# Shaping a nanobody against triacylglycerol lipase

A phenylalanine in a surface loop is the landmark of this site on triacylglycerol lipase, an enzyme that hydrolyzes fats. An isoleucine sits beside it, with charged and aromatic residues around them. The binder is a 121-residue nanobody. All structures and binding changes here are computed, and none has been checked by experiment.

Target sequence: MLMLWTFAVLLGAVAGREVCFDKLGCFSDDAPWSGTLDRPLKALPWSPAQINTRFLLYTNENPDNYQLITSDASNIRNSNFRTNRKTRIIIHGFIDKGEENWLSDMCKNMFRVESVNCICVDWKGGSRTTYTQATQNVRVVGAEVALLVNVLQVTDSGLCKIP

Starting nanobody: QVQLVESGGGLVQAGGSLRLSCAASGRIDSNYAMGWFRQAPGKEREFVAVVQLRDGSTDYAHSVKGRFTISRDNAKNTVYLQMNSLKPEDTAVYYCAVKPPGALSEKDFYWGQGTQVTVSS

This is the structural model for those sequences.
Amino acid sequence: MLMLWTFAVLLGAVAGREVCFDKLGCFSDDAPWSGTLDRPLKALPWSPAQINTRFLLYTNENPDNYQLITSDASNIRNSNFRTNRKTRIIIHGFIDKGEENWLSDMCKNMFRVESVNCICVDWKGGSRTTYTQATQNVRVVGAEVALLVNVLQVTDSGLCKIP
Amino acid sequence: QVQLVESGGGLVQAGGSLRLSCAASGRIDSNYAMGWFRQAPGKEREFVAVVQLRDGSTDYAHSVKGRFTISRDNAKNTVYLQMNSLKPEDTAVYYCAVKPPGALSEKDFYWGQGTQVTVSS
């Protein structure tokens, strides 16, 4: 009797939950992501649609008004993104939004000394919640940034190199 | 160092209204944000509302949109939370917070002591 309950509890504790999102992969609430001493509450990230990660491109040509870019190569090619420049990616923290003036001020200060692609990552849709939920949401943001970086590298080398 | 003092909490019937105030002392510039969080018994503290000091832009948790309004008094370093159409599920300790620019986590925020809001059914 007692052993049956013990096995059910152990099986339940071992079986983590997960969510999977197209092109981004799967995300579990297993250790080390949650259910640990550092992160005792279990939580799954929200969907990409709920988080609504956006990429706000500033360049020396558009220092005051961002261009919205996506992980679509033609969208990037039609932007001010330049393959012969360094790319700086700035990701805001908890409660923040990507459109904050101090983020764009950081980009403008860079433009004073060099030509760069400055990309502010806006994830305010997932950063304004409980801190535990926000830390899980940032895993999806990270995957979306990785997807963008792959496309930027392909676009950067798309005429000259194979990714 | 920033110090925050909340006031205006209390007991109110469902459907009623309360106005919370948060007075900030210390150095706060236009790149800071000010906001409100709440923590119900047995729950993690959650975001309620924020105002960006540079441009006055605001945002709200989905659960309070249309009922709560955050505002500020530029002259007094004070932020307010007007809470209308209160529900029992709004019962919590409400915390004022100040977020410095570039703060990554809530441990980098400045927090008030909290004020209790109780909404009776």

Numbering is sequential along each chain, not by an antibody scheme. Every swap is in the nanobody, and each trial is built on and compared with the parent, the best design so far.

## Trial 1

Is valine 50 to leucine, in CDR2, beneficial, detrimental or neutral?

Result: Detrimental, by prediction, so the parent stays. Both side chains rest against the target's Ile95, but the binder's Ser57 loses its hydrogen bond to the target's Lys97. The longer leucine may nudge CDR2 out of position.

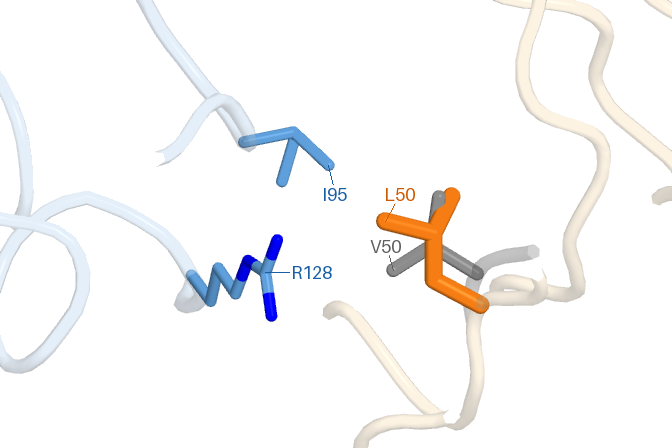
Valine 50 to leucine near the target's Ile95 and Arg128, with the old side chain gray, the new one orange and target residues blue. Each close-up shows one of several predicted models, with close polar atoms joined by dashes; a bond that most other predictions lack is treated as absent in the text.

## Trial 2

Is binding preserved with arginine 54 to lysine and aspartate 55 to tryptophan, both in CDR2?

Result: No, predicted binding falls sharply, and both are dropped. Arg54 lies against the target's Asn101 and forms a salt bridge with its Asp105, while Asp55 only grazes its Lys97. The variant has no reliable pose, and neither swap can be blamed alone.

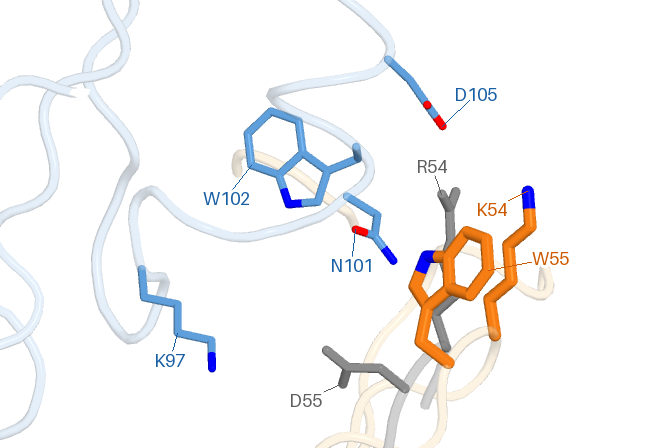
Arginine 54 to lysine and aspartate 55 to tryptophan, with the target's Lys97, Asn101, Trp102 and Asp105.

## Trial 3

Does proline 101 to valine, in CDR3, gain affinity?

Result: No, computed affinity falls, and proline stays. Either residue touches the target's Trp102, but contacts shift elsewhere. The binder gains some, including a salt bridge from Asp59 to the target's Lys124, and loses others, including hydrogen bonds to the target's Lys97 and Tyr131 backbone. Proline's rigid ring may help set the loop's shape.

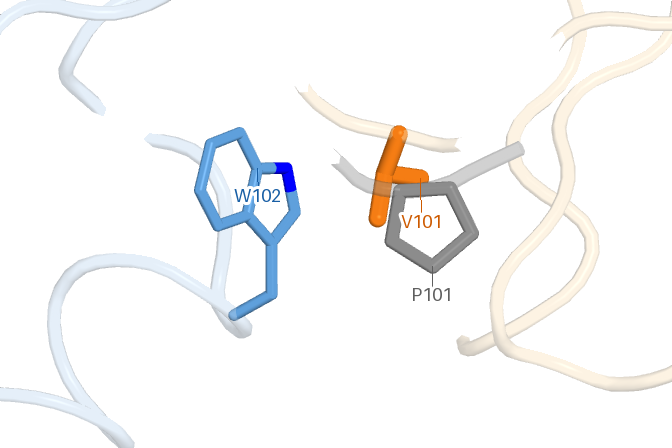
Proline 101 to valine beside the target's Trp102.

## Trial 4

What happens to binding with leucine 104 to phenylalanine, in CDR3?

Result: It is predicted to go up, and this becomes the parent. Leu104 makes a backbone-to-backbone hydrogen bond with the target's Phe94. Phe104 keeps that bond and also settles against the target's His92 and Gly93. Glycine has no side chain, so the flat ring probably covers surface that leucine leaves open.

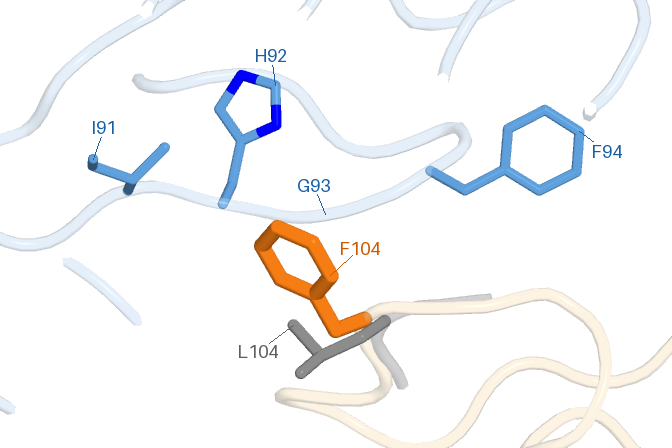
Leucine 104 to phenylalanine, with the target's Ile91, His92, Gly93 and Phe94.

## Trial 5

Do asparagine 31 to glutamine in CDR1 and glutamine 52 to serine in CDR2 make a weaker or stronger partner?

Result: Stronger, the prediction suggests, and both carry forward. Gln31 keeps asparagine's contact with the target's Trp102 and, being longer, reaches its Asp105 for a hydrogen bond. Ser52 gives up glutamine's packing against the target's Glu100 but still hydrogen-bonds to it. The credit belongs to the pair.

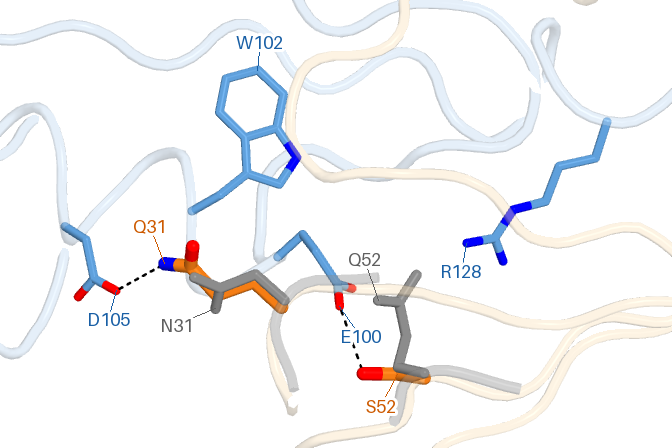
Asparagine 31 to glutamine and glutamine 52 to serine, with the target's Glu100, Trp102, Asp105 and Arg128.

## Trial 6

Which label fits glutamate 106 to leucine, in CDR3: beneficial, detrimental or neutral?

Result: Strongly detrimental in the model, so glutamate stays. Both residues lie against the target's Phe94 and Tyr131, so local contacts do not explain the drop. Farther off, the binder's Gln31 leaves the target's Trp102, and Ser52 loses its bond to the target's Glu100.

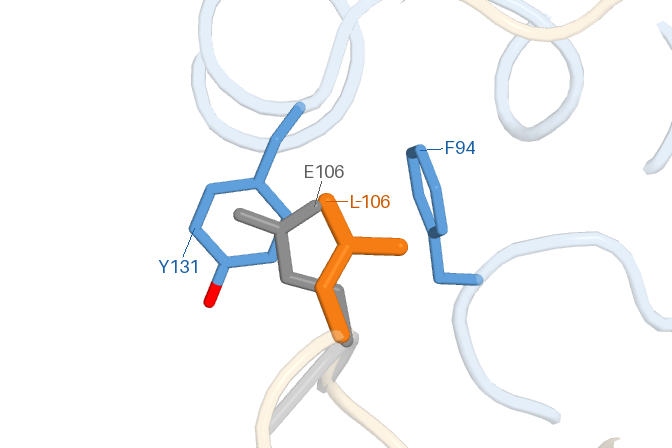
Glutamate 106 to leucine beside the target's Phe94 and Tyr131.

## Trial 7

Is binding preserved when proline 101 to valine is made in the current parent?

Result: No, it is predicted to fall steeply, and the parent stands. Valine again touches the target's Trp102, and the binder's Glu44 gains a hydrogen bond to the target's Thr130. However, the binder's Gln31 and Ser52 lose their hold on the target's Trp102, Asp105 and Glu100. Distant losses in both backgrounds suggest a structural role for proline.

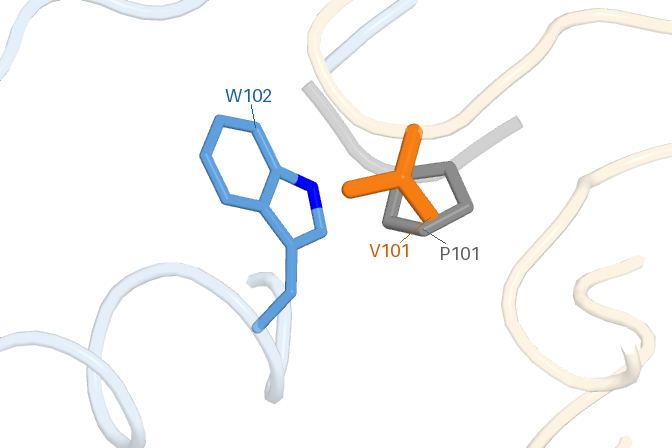
Proline 101 to valine, with the target's Trp102.

## Trial 8

Is phenylalanine 109 to tyrosine, in CDR3, a gain-of-affinity swap?

Result: No, predicted affinity drops greatly, and the swap is discarded. Phe109 nestles against the target's Phe94 and Ile95, whereas the tyrosine variant yields no trustworthy pose. The added hydroxyl may be too polar or bulky for this greasy spot.

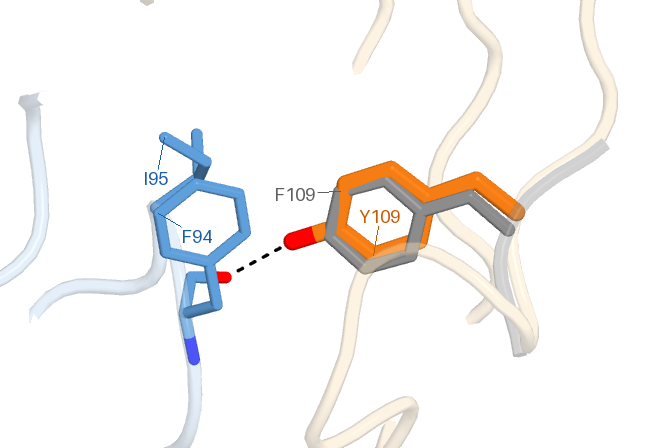
Phenylalanine 109 to tyrosine near the target's Phe94 and Ile95.

## Trial 9

What happens to binding with phenylalanine 109 to glutamate?

Result: It is expected to go far down, so Phe109 remains. A charged group replaces the ring that meets the target's Phe94 and Ile95, and again no dependable pose emerges. Both replacements add polarity, which suggests that this patch prefers a nonpolar partner.

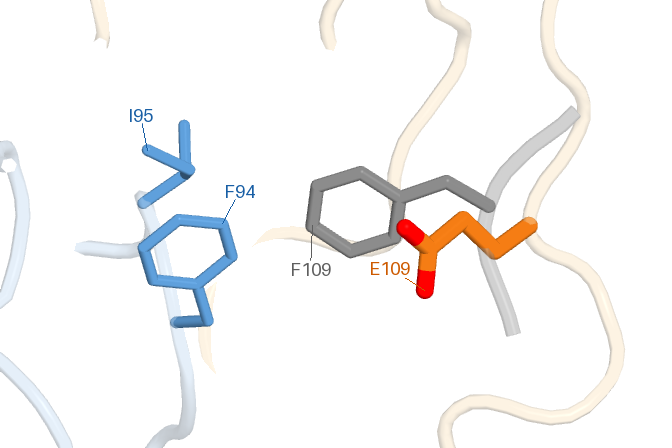
Phenylalanine 109 to glutamate, laid onto the parent's pose, with the target's Phe94 and Ile95.

## Trial 10

Does alanine 103 to serine, in CDR3, make a weaker or stronger partner?

Result: Weaker, by computation, and alanine is kept. Alanine brushes the target's Gly93 and Phe94, while serine brushes its Gly93 and Asp96. The binder's Lys99 gains contact with the target's Ile95, but Ser52 loses its bond to the target's Glu100. The new hydroxyl apparently finds no partner to compensate.

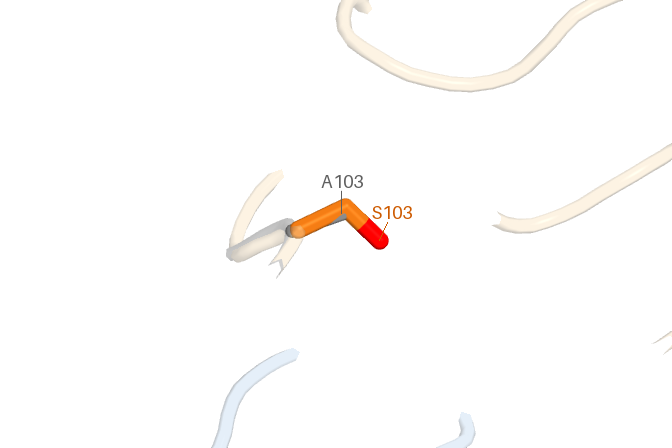
Alanine 103 to serine, with no target residue close enough to be drawn.

## Trial 11

Are glycine 102 to phenylalanine and glutamate 106 to serine, both in CDR3, together beneficial, detrimental or neutral?

Result: Highly detrimental, as modelled, and neither is kept. Gly102 only skims the target's Trp102, whereas phenylalanine presses against it and the target's Met106. Ser106 retains glutamate's aromatic neighbors. Yet the binder's Gln31 slips off the target's Trp102, and Ser52 loses its bond to the target's Glu100. Either swap could be responsible.

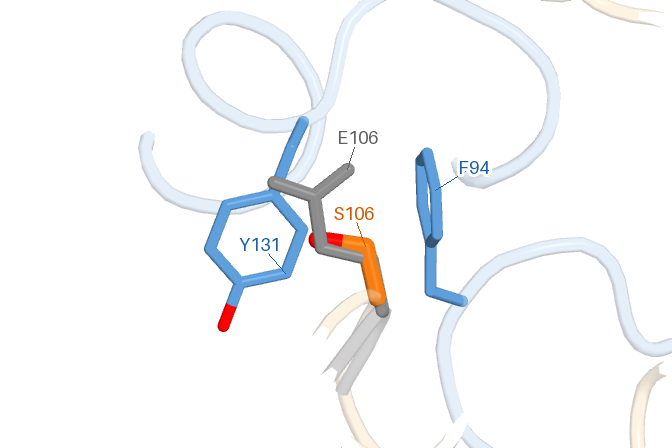
Glutamate 106 to serine, with the target's Phe94 and Tyr131.

## Trial 12

Is binding preserved with glutamate 106 to phenylalanine?

Result: No, computed binding is much reduced, and the parent holds. The ring keeps the target's Phe94 and Tyr131 and adds its Ile95, while the binder's Glu44 gains a bond to the target's Thr130. But the binder's Phe37, Ser105 and Ser52 lose contacts with the target's Phe94, Tyr131 and Glu100, respectively. Every variant replacing Glu106 disturbs other contacts, so glutamate may help maintain the overall fit.

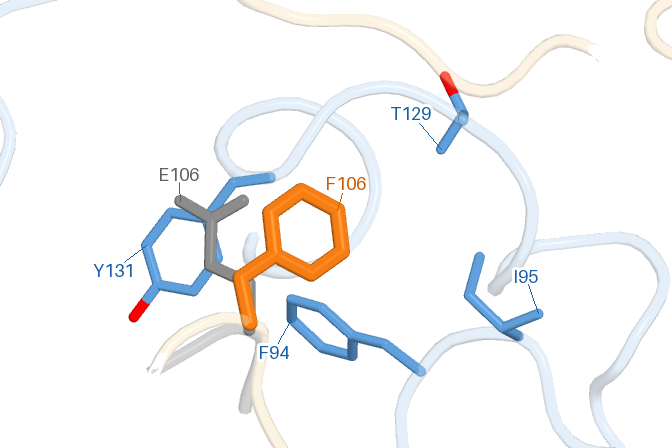
Glutamate 106 to phenylalanine among the target's Phe94, Ile95, Thr129 and Tyr131.

## Trial 13

Do serine 52 to threonine and aspartate 59 to lysine, both in CDR2, gain affinity?

Result: No, predicted affinity plunges, and both are set aside. Ser52 hydrogen-bonds to the target's Glu100, and Asp59 forms a salt bridge with its Arg128. The variant cannot be placed with confidence. Repulsion between lysine and that arginine is a plausible cause, though neither swap is tested alone.

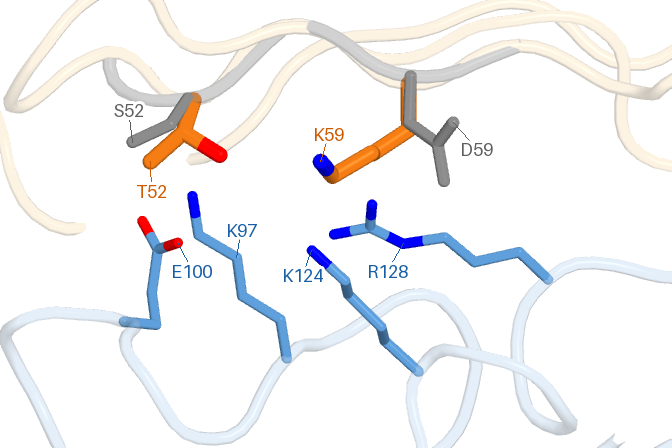
Serine 52 to threonine and aspartate 59 to lysine, laid onto the parent's pose, with the target's Lys97, Glu100, Lys124 and Arg128.

## Trial 14

What happens to binding with valine 50 to threonine in CDR2 and serine 105 to threonine in CDR3?

Result: It likely goes down, by prediction, so the parent is unchanged. Val50 sits against the target's Ile95 and Arg128, but the more polar threonine hardly reaches them. Position 105 keeps its contact with the target's Tyr131, while Ser52 loses its bond to the target's Glu100. Looser packing at position 50 may contribute, but the swaps cannot be separated.

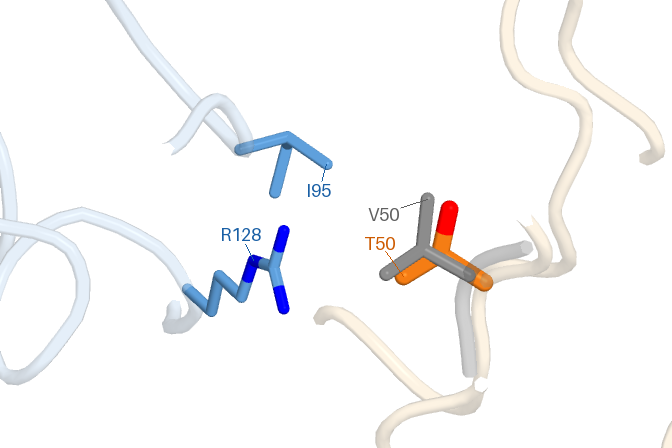
Valine 50 to threonine beside the target's Ile95 and Arg128.

## Trial 15

Does arginine 54 to serine, in CDR2, make a weaker or stronger partner?

Result: Stronger, the model indicates, and it becomes the parent. Serine gives up arginine's salt bridge with the target's Asp105, stays against its Asn101 and gains a hydrogen bond to its Glu100. The binder's Asp55 also ends up near that like-charged glutamate. A short hydrogen bond may be worth more here than a flexible arginine's ion pair.

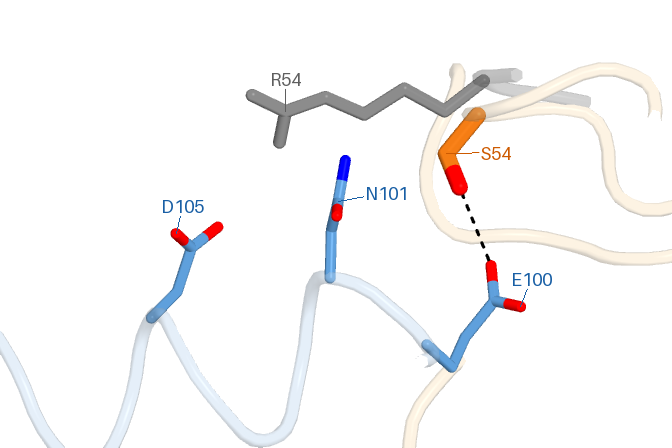
Arginine 54 to serine, with the target's Glu100, Asn101 and Asp105.

## What this target wants

The best design carries Gln31, Ser52, Ser54 and Phe104. It is predicted to bind far better than the start, with a confidently modelled interface.

Final nanobody: QVQLVESGGGLVQAGGSLRLSCAASGRIDSQYAMGWFRQAPGKEREFVAVVSLSDGSTDYAHSVKGRFTISRDNAKNTVYLQMNSLKPEDTAVYYCAVKPPGAFSEKDFYWGQGTQVTVSS

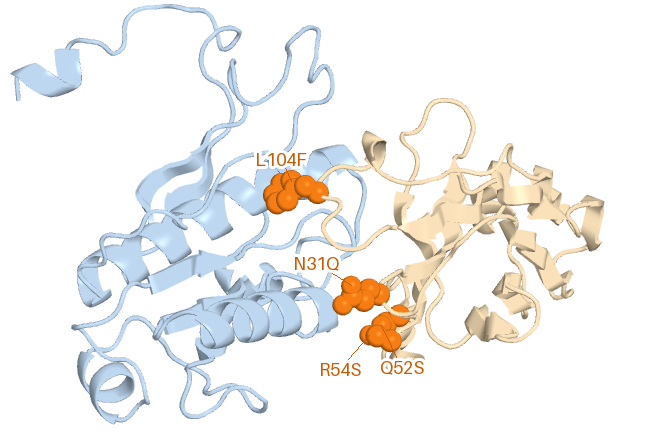
The final complex, with the target pale blue, the binder pale orange and side chains that differ from the start as orange spheres.

The predictions favor a nonpolar center. The binder's Phe37, Phe47, Val50 and Phe109 gather around the target's Phe94 and Ile95, while an aromatic ring at binder position 104 covers the target's His92 and Gly93.

Around that center, they favor well-placed polar groups: serines at binder positions 52 and 54 for the target's Glu100, and glutamine at 31 for its Trp102 and Asp105. The binder's Asp55, Asp59 and Lys99 pair with the target's Lys97, Arg128 and Asp96, respectively, and framework Glu44 hydrogen-bonds to the target's Tyr131 backbone and Thr132. Not all of these contacts are tested individually.

The predictions argue against polarity at binder position 109, leucine at 50, serine at 103, replacing Pro101 or Glu106 and, less certainly, a positive charge at 59. They favor swaps that add a contact while leaving the rest of the interface in place.